The target was a MarR family transcriptional regulator from Bacillales.

Target sequence: MNKDKLLKKLQNASRGNFFSMEIAKATEDDEHKIEELVKELEREGKIKLRECVQREYSVYLYGIIKYASE

Starting minibinder sequence: SNLSQKEINEIKKLAMILMALILPFVPKKKRAKYISILSRYIQLEDVDGIADLLSTIMDKYKIKDKKSRKTFKKIYALVNQ

This is the structural model for those sequences.
């Protein structure tokens, strides 16, 4: 998973500007990697994260897509 | 992504195996729905959709058996290589 792929997944899952989806994971390293990518997207102004919930097989992400720089 | 058709076909095969393994844990009323959604992802060759659906089902029904977990890890590794 890379940052561009993650952003595309969130944009594809969005309704209006809001996204709500589960991202598959296999290991604790994957969950940390997903969290790092989400934080990077937020720092770049691409999203505003509202929830991030770790589950055994997925990470649940809820937030807002920001389109201002596009 | 950079998946070959051989890898995509292996993901489809493993996805059907995993669905069969986890389906007994899914309420009867929901089984047709999940099979239909998986079939659509398989037809579209949406490998990310396959992985995300199966992970969601495994979380919802707290699937813990060794064979299901191993099969899911194989699918995940192929999808995210």
């Amino acid at each position: 998973m890379n940052k561009d792929k993650l952003l595309k997944k969130l944009q594809n899952a969005s309704r209006g500007n809001f996204f709500s989806m589960e991202i598959a994971k296999a290991t604790e390293d994957d969950e940390h990697k997903i969290e790092e990518l989400v934080k990077e997207l937020e720092r770049e102004g691409k999203i505003k994260l509202r929830e991030c919930v770790q589950r055994e097989y997925s990470v649940y992400l809820y937030g807002i897509i920001k389109y201002a720089s596009e | 992504s950079n998946l070959s058709q051989k890898e995509i076909n292996e993901i489809k095969k493993l996805a059907m195996i995993l669905m069969a393994l986890i389906l007994p844990f899914v309420p009867k009323k929901k089984r047709a729905k999940y099979i239909s959604i998986l079939s659509r992802y398989i037809q579209l060759e949406d490998v990310d959709g396959i992985a995300d659906l199966l992970s969601t089902i495994m979380d919802k029904y707290k699937i813990k058996d060794k064979k299901s977990r191993k099969t899911f890890k194989k699918i995940y590794a192929l999808v995210n290589q």

All structures and binding outcomes here were predicted by computer, and none was measured.

The first mutant carried Y76E in helix 4 of the binder, where Tyr76 lay against the target's Ala24, Lys25, Ala26 and Asp30. The replacement was predicted to weaken binding, so the starting design remained the incumbent, the best design so far. No reliable bound arrangement emerged. Glutamate probably offered too little nonpolar surface for this patch, and its charge may have been unwelcome near Asp30.

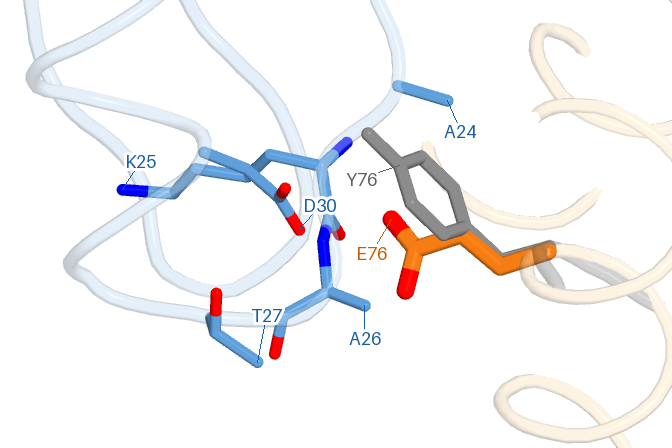
Y76E is laid onto the earlier design's pose near target Ala24, Lys25, Ala26 and Asp30, with the old side chain gray, the new one orange and target residues blue. Each close-up shows one of several predicted models, with close polar atoms joined by dashes; only those that persist from model to model count as bonds in the text.

D59H altered helix 3. Binder Asp59 rested against target Arg55 and Tyr57, and it hydrogen-bonded to the backbone of Glu56, Tyr57 and Ser58 as well as to the Ser58 side chain. Histidine here was predicted to weaken binding and was not kept. The complex could not be modelled with confidence. A carboxylate can accept hydrogen bonds from several neighbouring donors at once, an arrangement that an imidazole ring probably could not reproduce.

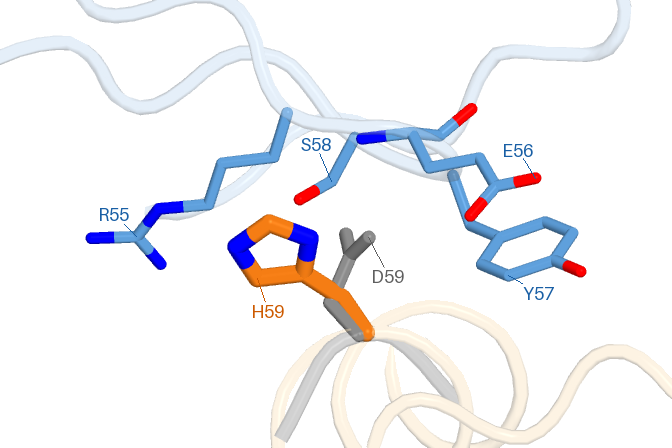
D59H is laid onto the earlier design's pose beside target Arg55, Glu56, Tyr57 and Ser58.

Y76V returned to the helix 4 tyrosine and its contacts with target Ala24, Lys25, Ala26 and Asp30. This mutant was predicted to strengthen binding greatly and became the incumbent. Val76 touched only Lys25 and Ala26, while binder Lys73 gained a contact with Ala26. A compact, uncharged side chain may have let the helix settle more comfortably against this target loop, even though valine reached less of the surface than tyrosine had.

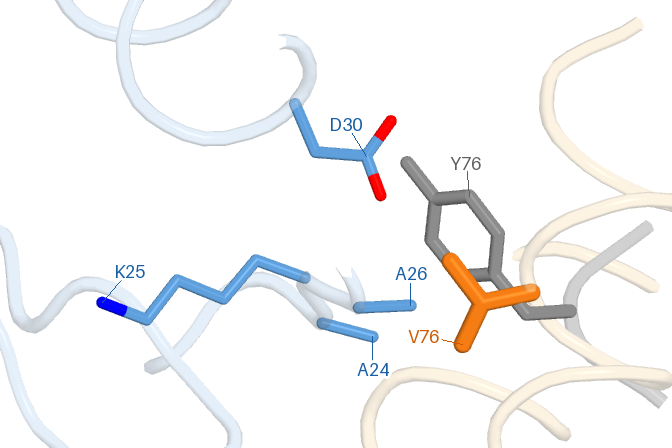
Y76V is shown with target Ala24, Lys25, Ala26 and Asp30.

Next came T56H, at a helix 3 threonine that only grazed target Glu22. The replacement was predicted to strengthen binding, and the incumbent became Y76V+T56H. His56 lay against Glu22 and formed a hydrogen bond with it. The longer side chain apparently bridged a gap that threonine could not, bringing a donor within reach of the acidic residue.

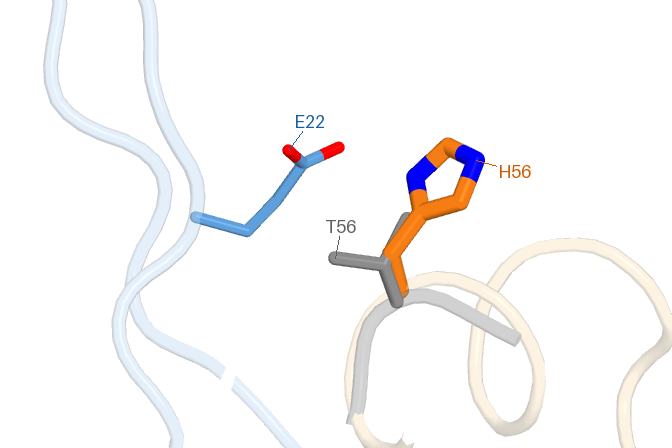
T56H is shown beside target Glu22.

In helix 4, R69K replaced an arginine that formed a salt bridge with target Glu56 and leaned on Tyr57. Predicted binding was essentially unchanged, and the incumbent kept its arginine. Lys69 made the same kinds of contact with the same partners, suggesting that a positive charge on a long, flexible chain was sufficient here.

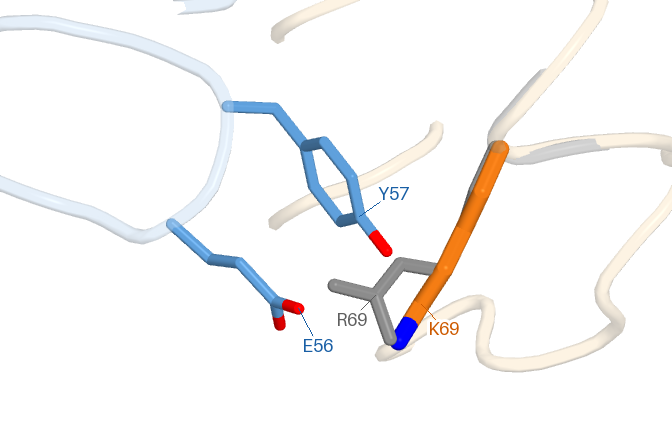
R69K is shown with target Glu56 and Tyr57.

D59K reversed the charge of the helix 3 aspartate that hydrogen-bonded to the target from Glu56 through Ser58. Binding was predicted to weaken sharply, and the mutant was set aside. Its position on the target was uncertain. Lysine's ammonium group cannot accept hydrogen bonds from backbone amides, and it may also have been repelled by target Arg55.

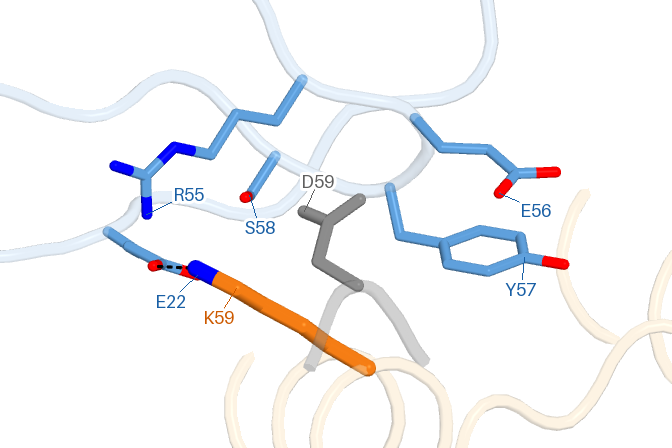
D59K is shown among target Glu22, Arg55, Glu56, Tyr57 and Ser58.

The A51Y mutant changed a helix 3 alanine that made only glancing contact with target Ala24. Tyrosine was predicted to weaken binding greatly, so alanine stayed. There was no dependable model of the complex to inspect. One plausible reading was that the space between the helix and the target had room for a methyl group but none for an aromatic ring.

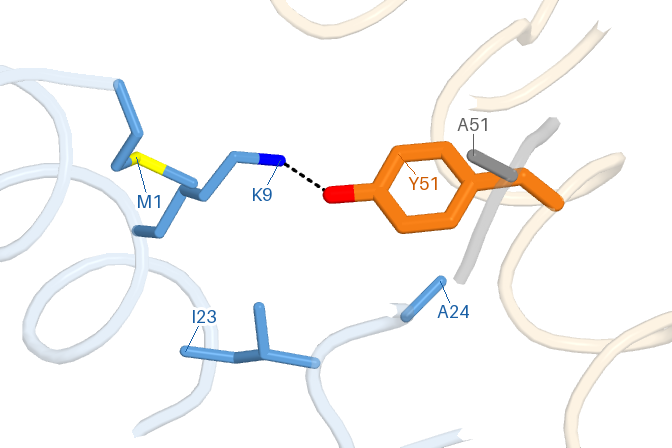
A51Y is shown with target Met1, Lys9, Ile23 and Ala24.

With D59R, arginine took the place of the aspartate that touched target Arg55 and held the backbone of Glu56, Tyr57 and Ser58. A large weakening of binding was predicted, and the incumbent stood. Arg59 formed a salt bridge with target Glu22, but it also lay against Arg55, bringing like charges together. The backbone hydrogen bonds disappeared, and binder His56 no longer packed against Glu22. The new salt bridge seemed a poor exchange for the network that aspartate had organised.

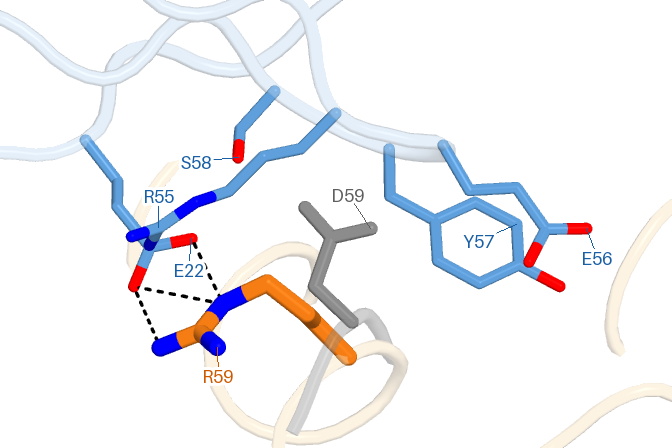
D59R is shown with target Glu22 and the stretch from Arg55 to Ser58.

A51L put leucine at the helix 3 position where alanine just brushed target Ala24. It was predicted to weaken binding severely and was dropped. Leu51 did pack against Ala24, and a backbone hydrogen bond appeared between binder Asn80 and target Met1. However, binder Asp48 lost its salt bridge to target Lys5, and binder Asp52 lost both its salt bridge to Lys9 and its hydrogen bond to the Ala24 backbone. The added bulk probably displaced this end of the helix, which would also fit the tyrosine result.

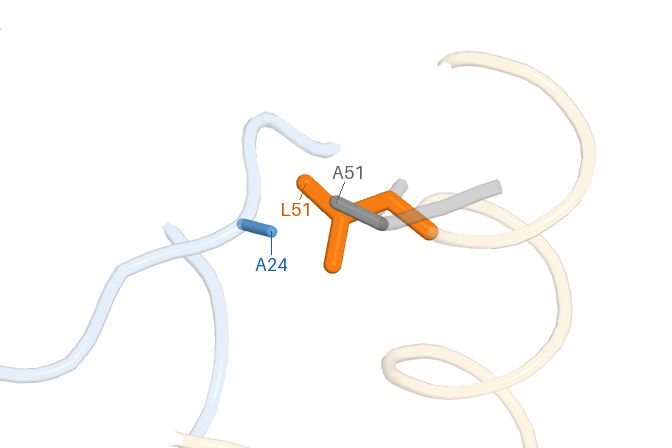
A51L is shown next to target Ala24.

F72E replaced a helix 4 phenylalanine whose ring, in the incumbent, rested on target Tyr57. The mutant was predicted to weaken binding by a wide margin and went no further. No trustworthy docked structure was obtained. Glutamate presumably removed a nonpolar partner for Tyr57 while placing a charge where shedding water would be costly.

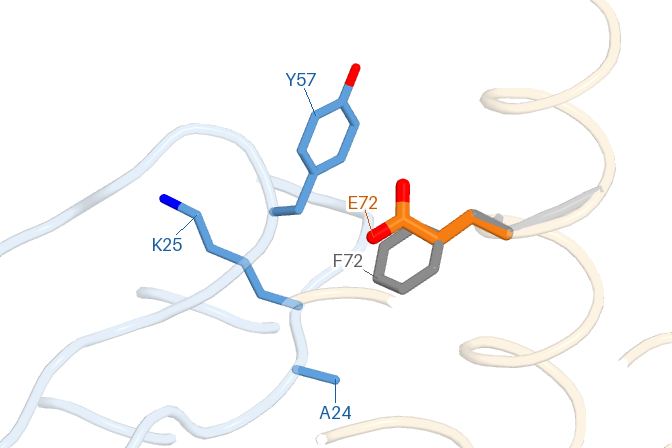
F72E is laid onto the earlier design's pose near target Ala24, Lys25 and Tyr57.

At the binder's amino terminus, S1N changed a loop serine that scarcely reached target Lys5. The replacement left predicted binding about where it had been and was not carried forward. Asn1 made no persistent contact with the target, as might be expected of a chain end that contributed little to the interface.

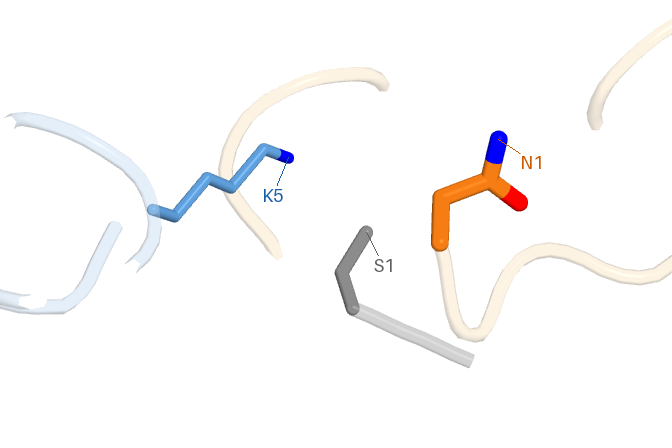
S1N is shown near target Lys5.

M58F exchanged the helix 3 methionine that lay against target Tyr57 for phenylalanine. This was predicted to weaken binding markedly, and methionine was retained. Phe58 still touched Tyr57, binder Arg69 gained a hydrogen bond to that tyrosine, and binder Val76 reached target Ala24. These contacts did not explain the result, though a rigid ring may have fitted less well than methionine's flexible chain.

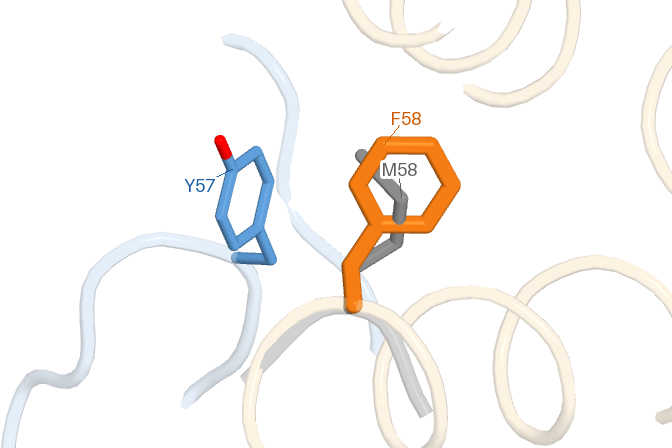
M58F is shown against target Tyr57.

The D48V mutant altered a helix 3 aspartate that, in the incumbent, formed salt bridges with Lys5 and Lys9 on a target helix. Valine was predicted to weaken binding and was not adopted. Val48 touched Lys9 but could not pair with the charge of either lysine. Nonpolar contact apparently did not make up for the lost electrostatic attraction.

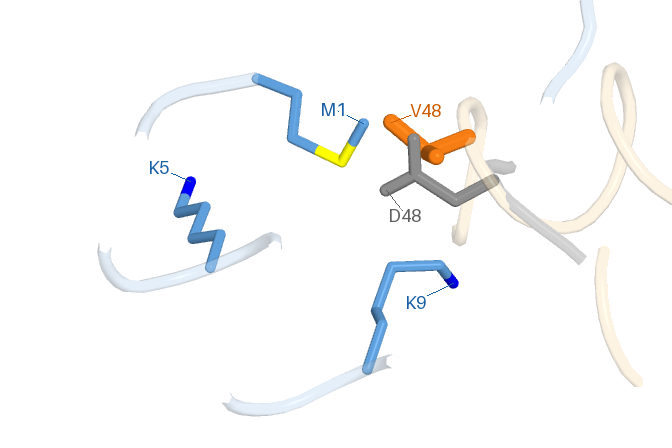
D48V is shown with target Met1, Lys5 and Lys9.

M58V placed valine where the binder's methionine met target Tyr57. Binding was predicted to weaken greatly, leaving the incumbent in place. The mutant could not be positioned on the target with any certainty. Valine is shorter than methionine and branches close to the backbone, so it may have failed to reach Tyr57 while also suiting the helix less well.

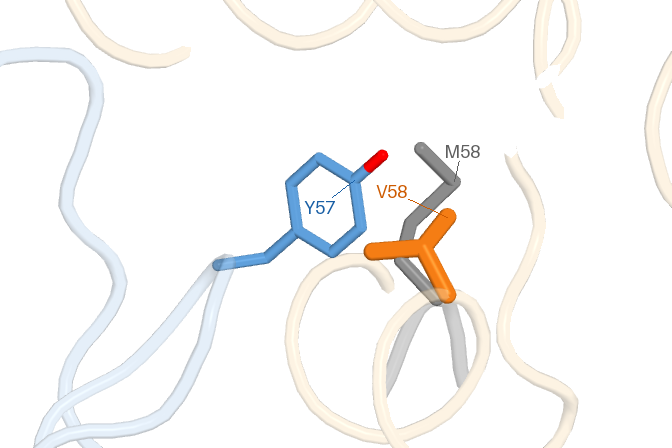
M58V is shown beside target Tyr57.

M58I tried isoleucine in place of the same methionine, the neighbour of target Tyr57. It too was predicted to weaken binding steeply and was discarded. Again the bound arrangement was unresolved. Since phenylalanine, valine and isoleucine all fared poorly, hydrophobicity alone seemed insufficient, and the position probably depended on methionine's long, unbranched shape.

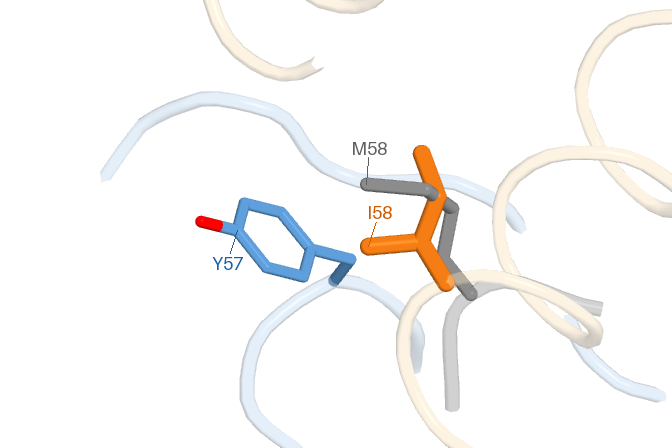
M58I is shown with target Tyr57.

In F72L, leucine replaced the helix 4 phenylalanine that contacted target Tyr57. The replacement was predicted to weaken binding, so Phe72 stayed. Leu72 still met Tyr57. Elsewhere, binder Ser55 gained a hydrogen bond to the Tyr57 backbone and binder Val76 touched target Ala24, while binder Lys73 lost its contact with Ala26. The penalty was milder than with glutamate, suggesting that nonpolar character supplied part of what this site needed and a broad aromatic face supplied more.

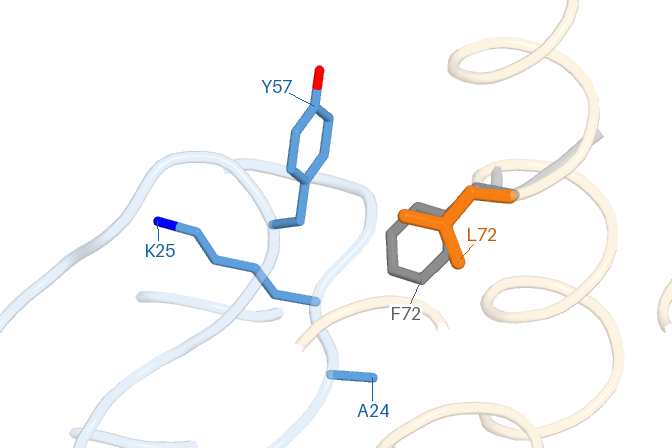
F72L is shown with target Ala24, Lys25 and Tyr57.

S55A removed the hydroxyl from a helix 3 serine nestled against target Ala24 and Tyr57. Alanine was predicted to strengthen binding and joined the incumbent. Ala55 kept both neighbours, and binder Asp48 lost its salt bridge to target Lys9, so the contacts alone did not account for the gain. Alanine favours helices more than serine does, and it may also have avoided the cost of burying a hydroxyl in nonpolar surroundings.

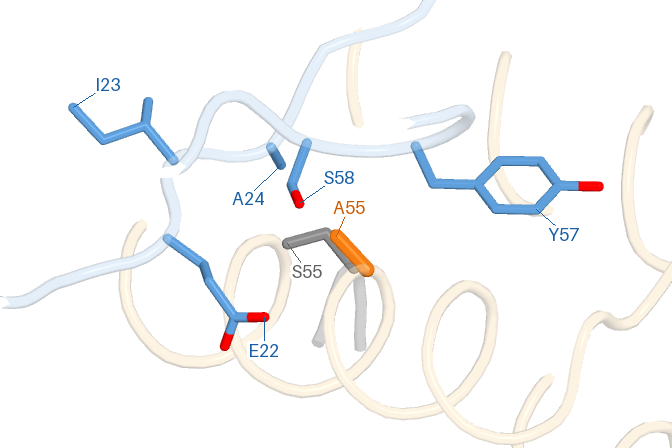
S55A is shown among target Glu22, Ile23, Ala24, Tyr57 and Ser58.

The best design overall was S55A+T56H+Y76V. Together these replacements were predicted to strengthen binding greatly relative to the start, and the interface was modelled with confidence.

Final sequence: SNLSQKEINEIKKLAMILMALILPFVPKKKRAKYISILSRYIQLEDVDGIADLLAHIMDKYKIKDKKSRKTFKKIVALVNQ

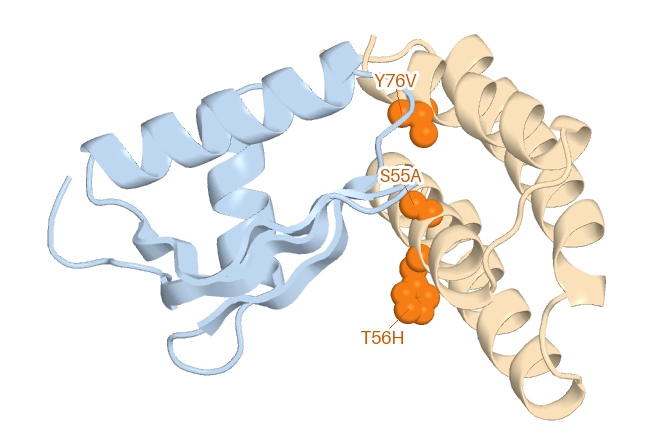
The whole final complex is shown with the target pale blue, the binder pale orange and the side chains of S55A+T56H+Y76V as orange spheres.

The predictions favoured a binder that used helices 3 and 4 to surround target Tyr57, with alanine at binder position 55, flexible methionine at 58 and aromatic phenylalanine at 72. Binder Asp59 held the adjoining target backbone, and the backbone of binder Ile63 hydrogen-bonded to Tyr57. Against the target's Lys25 and Ala26 loop, compact valine was preferred at position 76, with binder Lys73 alongside.

Around that core, the favoured design matched polar partners. Binder Asp48 and Asp52 paired with target Lys5 and Lys9, and binder Lys64 and Arg69 paired with target Glu56, with lysine serving about equally at 69. Binder His56 and Asn80 hydrogen-bonded to target Glu22 and Asp30, respectively. The predictions argued against bulk at binder position 51, branched or aromatic side chains at 58, histidine or a positive charge at 59, glutamate at 72 or 76, and giving up the acid at 48 or the ring at 72.